Side-chain replacements in a nanobody against a Bacillota C_GCAxxG_C_C family protein

This site on the C_GCAxxG_C_C family protein from Bacillota posed a mixed chemical problem. Carboxylates crowded the N-terminal loop and a neighboring helix, while nonpolar side chains and exposed backbone lay toward the C-terminus, so a nanobody had to meet both charged and greasy surfaces. All structures and binding outcomes were computed, with no affinity measurements behind them.

Target sequence: MGLSQKKEPEEEDMLRDNVKKYYLEQDYNCAETILRCIDEEYGIGLTEDDFKLVSAFGGGMGCGSSCGALCGAMAALGRLTVNTRAHATDGFKDTCADLVEAFRNKLGNTDCSELVKVYKKDDVRCLETVCLAADVFEEFYKKNVTK

Starting nanobody: DVQLVESGGGLVQAGGSLRLSCAASGFIVNIVRMYWGRQAPGKGREWVSGIKGRSGKTAYASSVKGRFTISRDNAKNTLYLQMNNLKPEDTALYYCVKKVYRPIPNTARVEEVYYWGQGTQVTVSS

Backbone model:
């Protein structure tokens, strides 16, 4: 009795398709936005309290440090792939580094202070950065994380 | 402990309607992906409809689009399938399904896992 023959009925959404809703319409920061997009698409089942864990990453942790969208994506990677703890997850450190490198290759930098110089626009702020981060995560996840 | 209990099936004439229910426990229906699947006699299982987590976005197999409606009730933690204009080819055992992305032990990878209920029989007479 097999099920693998047909793909489940779902809209073909890109991960970025919900970025505008969370980031601009609901006024979440970049870290909150990307984690909500990932949770929505993969059905992780995060609670409202869980999203608060990444709130502090916005604005490069308030000081232009590591991009909040990257940090939110990293939080999602951990939540998805770690069964018990990081050190019991073979290859986890390398997988994390690979995601950061994919982000760097696509966006050119990992620091919020540098990314805003390239991507930030007055009307939509860092929308493009978050959308590109979503694209990076989606491609990386499908290629390197799912079996 | 995840449980999915379907109900609401039965015998109905072609053109009729039924509403299936799936009482869920062990998780919050409104924040995870849920599906209806079915298995007709002598055939494999097929997907019928799905609903996304918080957004509530829905999708349908082409064979049921416009006739079936998936929904849920947060207060009752219950998933529904409203089936209208039923056809004999809709005859099947209908399943409530929860999709989960589960870490593969000792790796940095995940697998898709599906939890299925016991099913409720829908029989459509011509």
């Amino acid at each position: 009795m097999g099920l693998s023959q047909k793909k489940e009925p779902e809209e073909e959404d890109m991960l970025r398709d919900n970025v505008k809703k969370y980031y601009l319409e609901q006024d979440y920061n970049c870290a909150e936005t990307i984690l909500r997009c990932i949770d929505e698409e993969y059905g992780i089942g995060l609670t409202e309290d869980d999203f608060k864990l990444v709130s502090a990453f916005g604005g490069g942790m308030g000081c232009g440090s590591s991009c909040g969208a990257l940090c939110g994506a990293m939080a999602a990677l951990g939540r998805l792939t770690v069964n018990t703890r990081a050190h019991a997850t073979d290859g986890f450190k390398d997988t994390c580094a690979d995601l950061v490198e994919a982000f760097r290759n696509k966006l050119g930098n990992t620091d919020c202070s540098e990314l805003v110089k390239v991507y930030k626009k007055d009307d939509v702020r860092c929308l493009e950065t978050v959308c590109l981060a979503a694209d990076v995560f989606e491609e990386f996840y499908k290629k390197n994380v799912t079996k | 402990d995840v449980q999915l209990v379907e109900s609401g099936g039965g015998l109905v004439q072609a053109g009729g309607s039924l509403r299936l229910s799936c009482a869920a426990s062990g998780f919050i229906v409104n924040i995870v992906r849920m599906y209806w699947g079915r298995q007709a006699p002598g055939k494999g299982r097929e997907w019928v409809s799905g609903i996304k987590g918080r957004s509530g976005k829905t999708a349908y197999a082409s064979s049921v689009k416009g006739r079936f409606t998936i929904s849920r009730d947060n207060a009752k933690n219950t998933l529904y399938l409203q089936m209208n204009n039923l056809k004999p080819e809709d005859t099947a055992l209908y399943y409530c399904v929860k999709k989960v992305y589960r870490p593969i032990p000792n790796t940095a990878r995940v697998e898709e896992v599906y939890y299925w209920g016991q099913g409720t029989q829908v029989t459509v007479s011509s």

Residues were numbered sequentially along each chain, without an antibody numbering scheme. Every replacement was in the nanobody, and each trial was built on and compared with the working design, the best obtained up to that point.

Trial 1. R54Y/K99N replaced two basic residues. Arg54 in CDR2 had formed a salt bridge with target Glu48 and a hydrogen bond to the Leu46 backbone, near the like-charged Arg36. Lys99 in CDR3 had paired with target Glu8. Predicted binding was greatly reduced, and the starting design was kept. No reliable binding arrangement emerged. Losing positive charge against an acidic surface was a plausible cause, though the two replacements could not be separated.

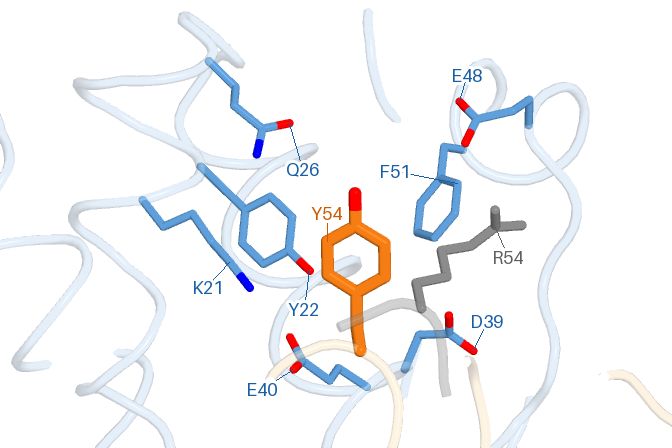
R54Y near target Asp39, Glu40, Glu48 and Phe51, with the old side chain gray, the new one orange and target residues blue. In every panel, a dashed line is a polar contact in that particular model; only those that persist from model to model count as bonds in the text.

Trial 2. G53P altered a CDR2 glycine that had only grazed target Glu40. Predicted binding improved, and this became the working design. Pro53 lay against target Glu40 and Gly43, while nanobody Ile31 and Tyr101 gained hydrogen bonds to the backbone of target Gly45 and Tyr42, respectively. The ring probably added contact surface and stiffened the loop in a suitable shape.

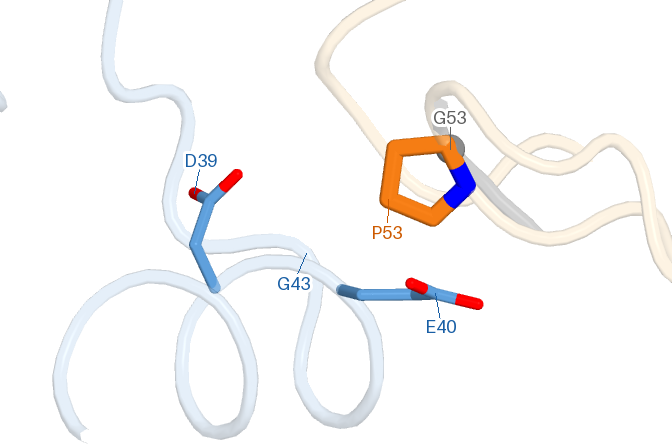
G53P beside target Asp39, Glu40 and Gly43.

Trial 3. R109K/V110I changed adjacent CDR3 residues. Arg109 had touched target Val145 and hydrogen-bonded to the Thr146 backbone. Val110 had contacted target Leu80, Tyr141, Val145 and Thr146, pairing its backbone with Val145 and Lys147. The variant scored below the working design and was dropped. Lys109 met target Asn144, and the backbone pairing of Ile110 moved to Asn144 and Thr146. This shift in register may have suited the surrounding loop poorly.

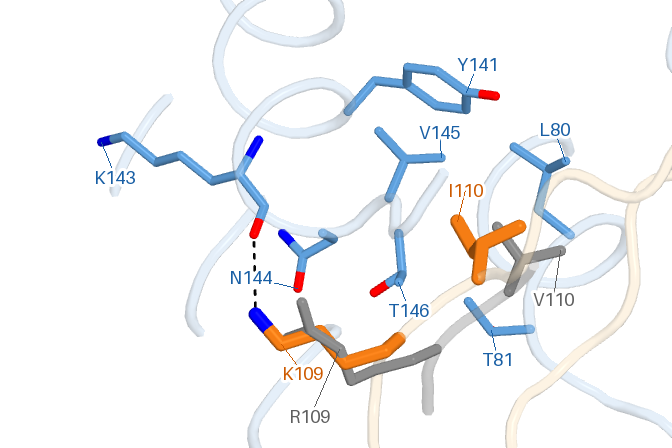
R109K/V110I with target Leu80, Thr81, Tyr141 and Lys143 through Thr146.

Trial 4. R33K exchanged one cation for another in CDR1. Arg33 had formed salt bridges with target Glu10 and Glu41, hydrogen-bonded to the Glu41 backbone and touched Tyr42. Predicted binding was essentially unchanged, so arginine stayed. Lys33 preserved these interactions except the Glu41 salt bridge, suggesting that either long, positive side chain could serve.

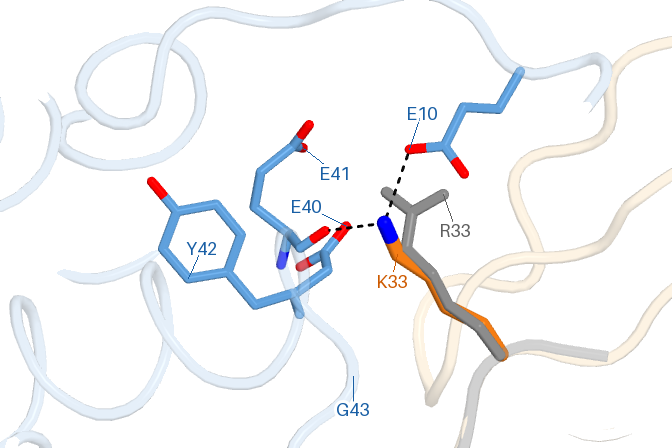
R33K among target Glu10, Glu40, Glu41, Tyr42 and Gly43.

Trial 5. R109K was tested alone, replacing the arginine that had reached target Val145 and the Thr146 backbone. The predicted effect was negative, and the replacement was not retained. Lys109 merely brushed target Thr81, Lys143 and Asn144. In this setting, the shorter side chain apparently found no substitute for the lost hydrogen bond.

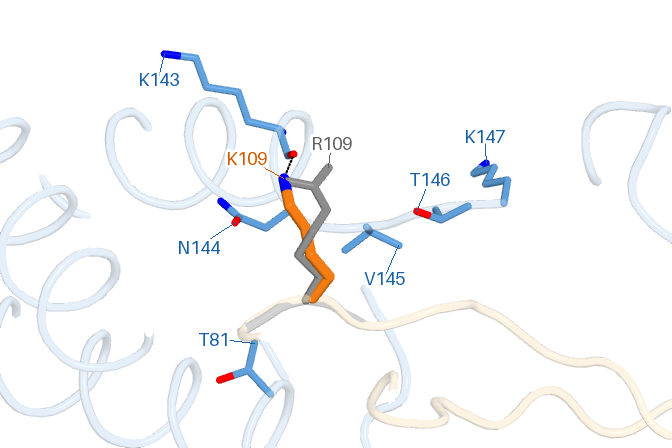
R109K near target Thr81 and Lys143 through Lys147.

Trial 6. R33G/Y101L removed the arginine facing target Glu10 and Glu41 and changed a CDR3 tyrosine. Tyr101 had contacted target Tyr42, Ile44 and Leu80 and hydrogen-bonded to the Tyr42 backbone. The pair was predicted to impair binding and was discarded. Gly33 made no lasting contact, whereas Leu101 still reached target Ile44 and Leu80. The missing salt bridges were a likely cost, although leucine's share was unknown.

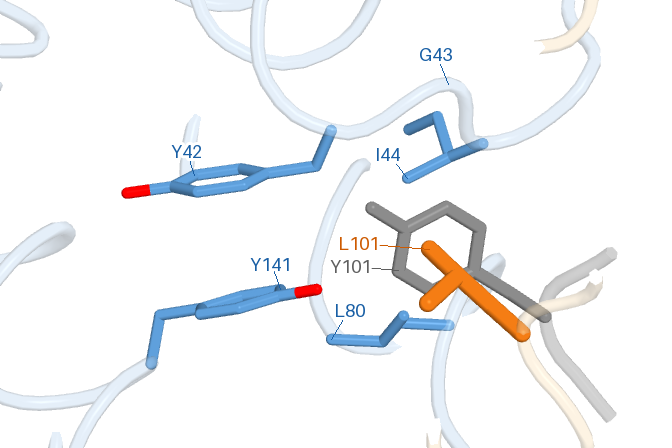
Y101L with target Tyr42, Gly43, Ile44, Leu80 and Tyr141.

Trial 7. R33F/T107Y introduced aromatic rings in place of the salt-bridging Arg33 and of CDR3 Thr107, which had skimmed target Thr81, Thr89 and Asp90. By the model, the variant was far less likely to bind, and it was set aside. Tyr107 remained peripheral. Phe33 rested on target Glu41, Tyr42 and Gly43, and nanobody Pro53 lost its contacts. A ring unable to compensate the carboxylates was the likelier problem, though it was not isolated.

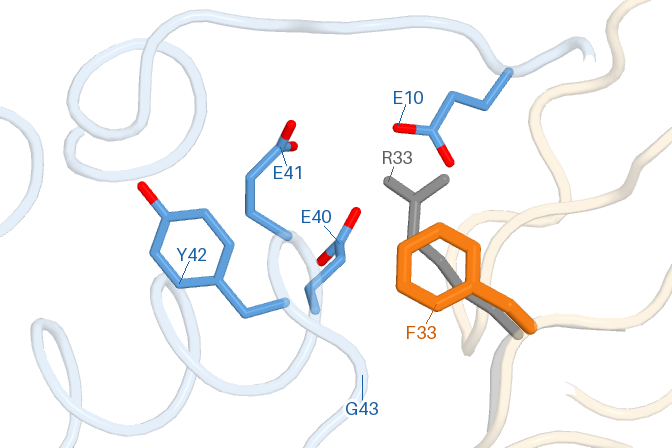
R33F among target Glu10, Glu40, Glu41, Tyr42 and Gly43.

Trial 8. V110I alone enlarged the valine lying against target Leu80, Tyr141, Val145 and Thr146. Predicted binding was reduced, so valine remained. Ile110 reached target Thr81, but its backbone pairing again shifted to Asn144 and Thr146. Nanobody Ile31 and Tyr101 lost the hydrogen bonds gained in trial 2, suggesting that the extra bulk disturbed this particular arrangement of loops.

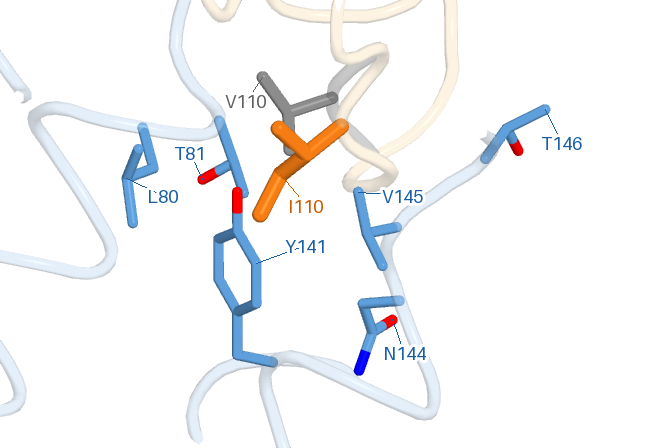
V110I with target Leu80, Thr81, Tyr141, Asn144, Val145 and Thr146.

Trial 9. P53F/V110S replaced the proline against target Glu40 and Gly43 and the valine against Leu80 and Tyr141. The predicted effect was negative, and neither was kept. Ser110 hydrogen-bonded to target Tyr141 and the Leu80 backbone, but Phe53 found no steady partner, and nanobody Arg54 lost its salt bridge to target Glu48. A displaced CDR2, less nonpolar contact at position 110, or both could have been responsible.

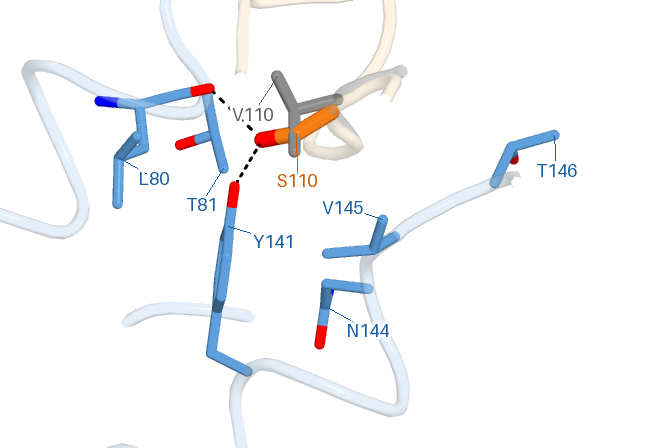
V110S with target Leu80, Thr81, Tyr141, Asn144, Val145 and Thr146.

Trial 10. K99Q neutralized the lysine paired with target Glu8. This variant scored below the working design and was not pursued. Gln99 made only slight contact with target Gly43, nanobody Tyr35 lost target Glu8 and Pro9, and framework Trp47 also lost Pro9. The charge probably helped to position the target's N-terminal loop, consistent with trial 1.

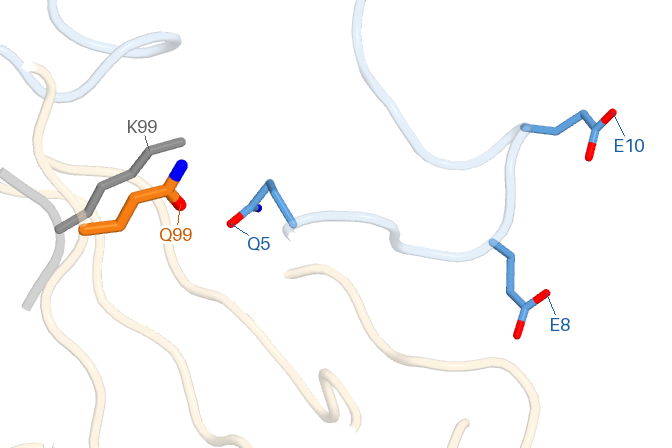
K99Q near target Gln5, Glu8 and Glu10.

Trial 11. N106L/A108V made CDR3 more hydrophobic. Asn106 had lightly touched target Ala88 and Asp90, while Ala108 had contacted Phe92 and Thr95 and shared a backbone hydrogen bond with Asp90. Predicted binding was reduced, leaving the working design in place. Leu106 stayed marginal, and Val108 added target Gly91 but lost the hydrogen bond. Branching may have hindered the close approach of the backbones.

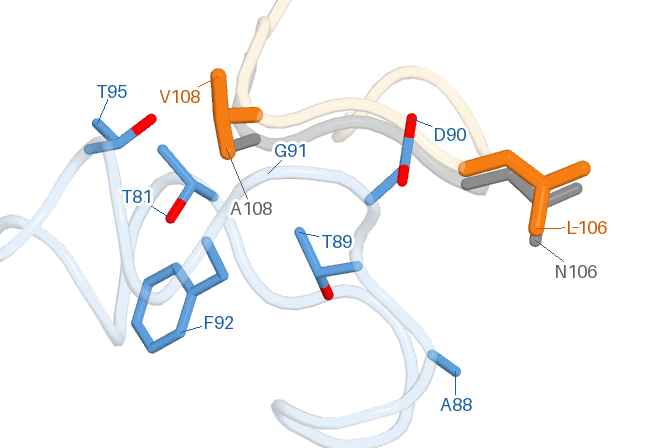
N106L/A108V with target Thr81, Ala88 through Phe92, and Thr95.

Trial 12. Y101V/R109K replaced the tyrosine against target Tyr42, Ile44 and Leu80 and the arginine against Val145 and Thr146. The combination was predicted to improve binding and became the working design. Val101 contacted target Ile44, and Lys109 hydrogen-bonded to Asn144. Nanobody Pro103 gained target Leu80 and Asn106 gained a backbone hydrogen bond with Asp90, although the Lys99 salt bridge lapsed. Since R109K alone had been unfavorable, valine evidently helped in its company, perhaps by letting CDR3 settle differently.

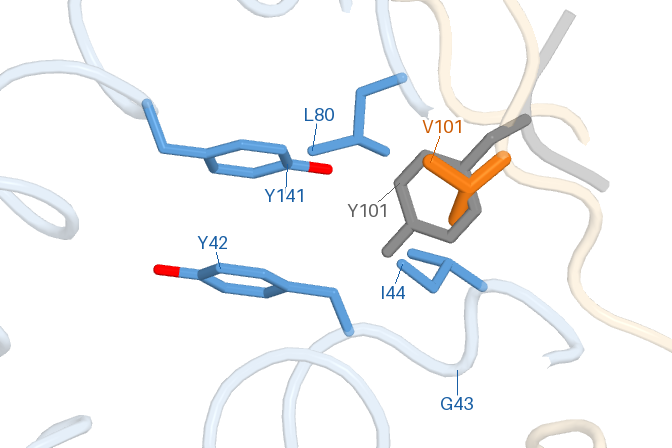
Y101V with target Tyr42, Gly43, Ile44, Leu80 and Tyr141.

Trial 13. R33N/A108P changed Arg33, which now touched target Gly43 and hydrogen-bonded to the Glu41 backbone, and Ala108, still paired with target Asp90. Predicted binding fell sharply, and both were rejected. Asn33 bonded to the target Gly43 backbone, while Pro108 touched Gly91 and Thr95 but lost Asp90 and Phe92. Proline's lack of an amide hydrogen and the missing charge at position 33 were both plausible causes.

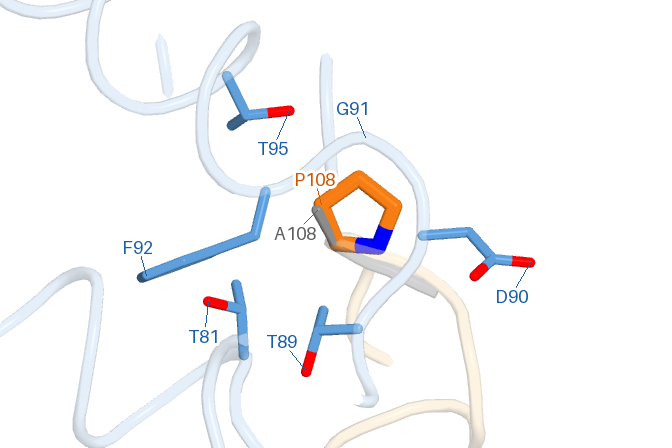
A108P with target Thr81, Thr89 through Phe92, and Thr95.

Trial 14. R33Y alone replaced the arginine contacting target Gly43 and the Glu41 backbone. It scored far below the working design and was abandoned. Tyr33 leaned against target Glu10 without the backbone hydrogen bond, and nanobody Val101 lost target Ile44. A bulky neutral ring appeared ill-suited to this acidic spot, even though arginine had shown no salt bridge in this background.

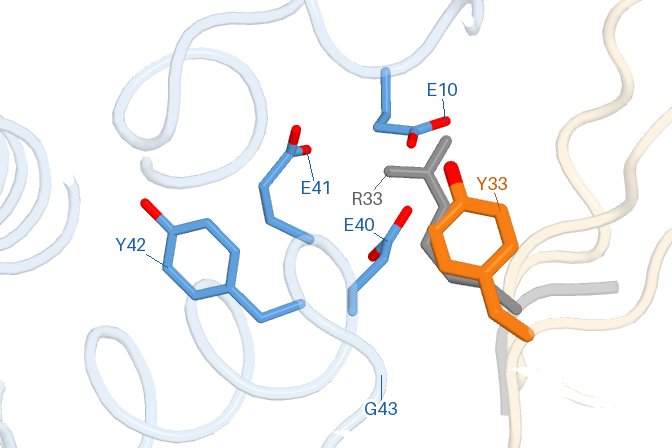
R33Y among target Glu10, Glu40, Glu41, Tyr42 and Gly43.

Trial 15. R33K/V110I changed the same arginine together with Val110, which now touched target Leu80 and paired its backbone with Asn144 and Thr146. The predicted effect was positive, and both were adopted. Lys33 formed a salt bridge with target Glu10, kept the Glu41 backbone bond and contacted Tyr42 and Gly43. Ile110 spread across target Leu80, Thr81, Tyr141, Asn144 and Val145. Neither replacement was isolated here, but isoleucine may have fitted because the backbone register had already shifted and position 101 was smaller.

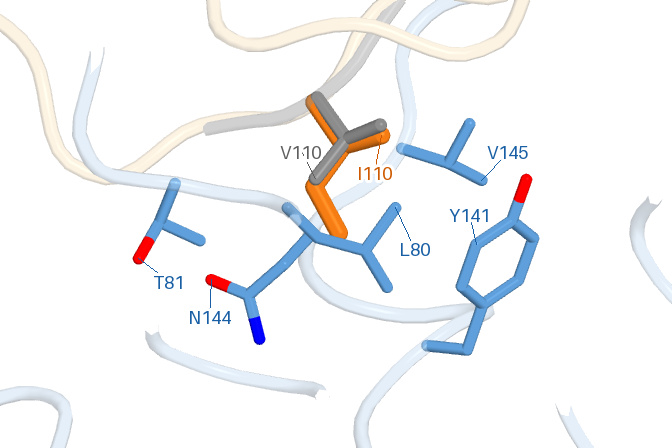
V110I with target Leu80, Thr81, Tyr141, Asn144 and Val145.

The best design overall came from trial 15 and carried R33K/G53P/Y101V/R109K/V110I. Its predicted binding was far better than that of the starting nanobody, and its interface was modelled with confidence.

Final nanobody: DVQLVESGGGLVQAGGSLRLSCAASGFIVNIVKMYWGRQAPGKGREWVSGIKPRSGKTAYASSVKGRFTISRDNAKNTLYLQMNNLKPEDTALYYCVKKVVRPIPNTAKIEEVYYWGQGTQVTVSS

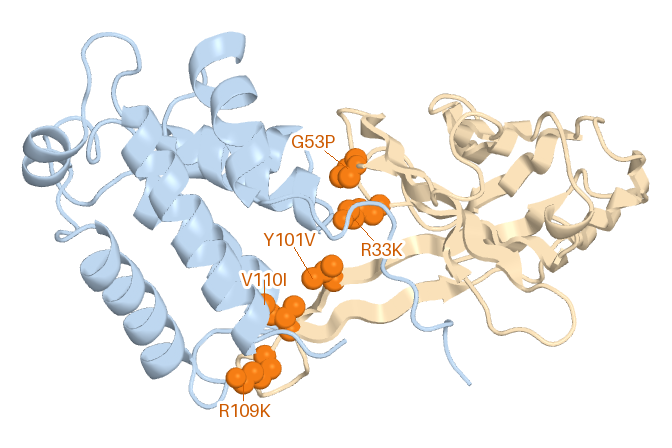
The final complex, with the target pale blue, the nanobody pale orange and side chains differing from the start as orange spheres.

On the target's acidic face, the predictions favored long cationic side chains. Nanobody Lys33 paired with target Glu10, Lys99 with Glu8, and Arg54 with Asp39 and Glu48. The untested Lys52 and Lys57 both met target Asp13. Proline at nanobody position 53 suited the surface at target Glu40.

On the nonpolar face, the predictions favored compact aliphatic residues. Nanobody Val101, Pro103 and Ile110 gathered around target Leu80, with Val101 and Ile110 also reaching Tyr141. Backbone hydrogen bonds secured CDR3, from Asn106 and the small Ala108 to target Asp90, and from Ile110 to target Asn144 and Thr146. Nanobody Lys109 added a hydrogen bond to target Asn144.

The changes to avoid, by these predictions, were neutral residues at nanobody positions 33 and 99, especially aromatics at 33. Valine or proline at 108 and loss of Arg54 were also suspect, though tested only in pairs. Lys109 and Ile110 were favored only in designs carrying Val101, so these CDR3 positions were best chosen together.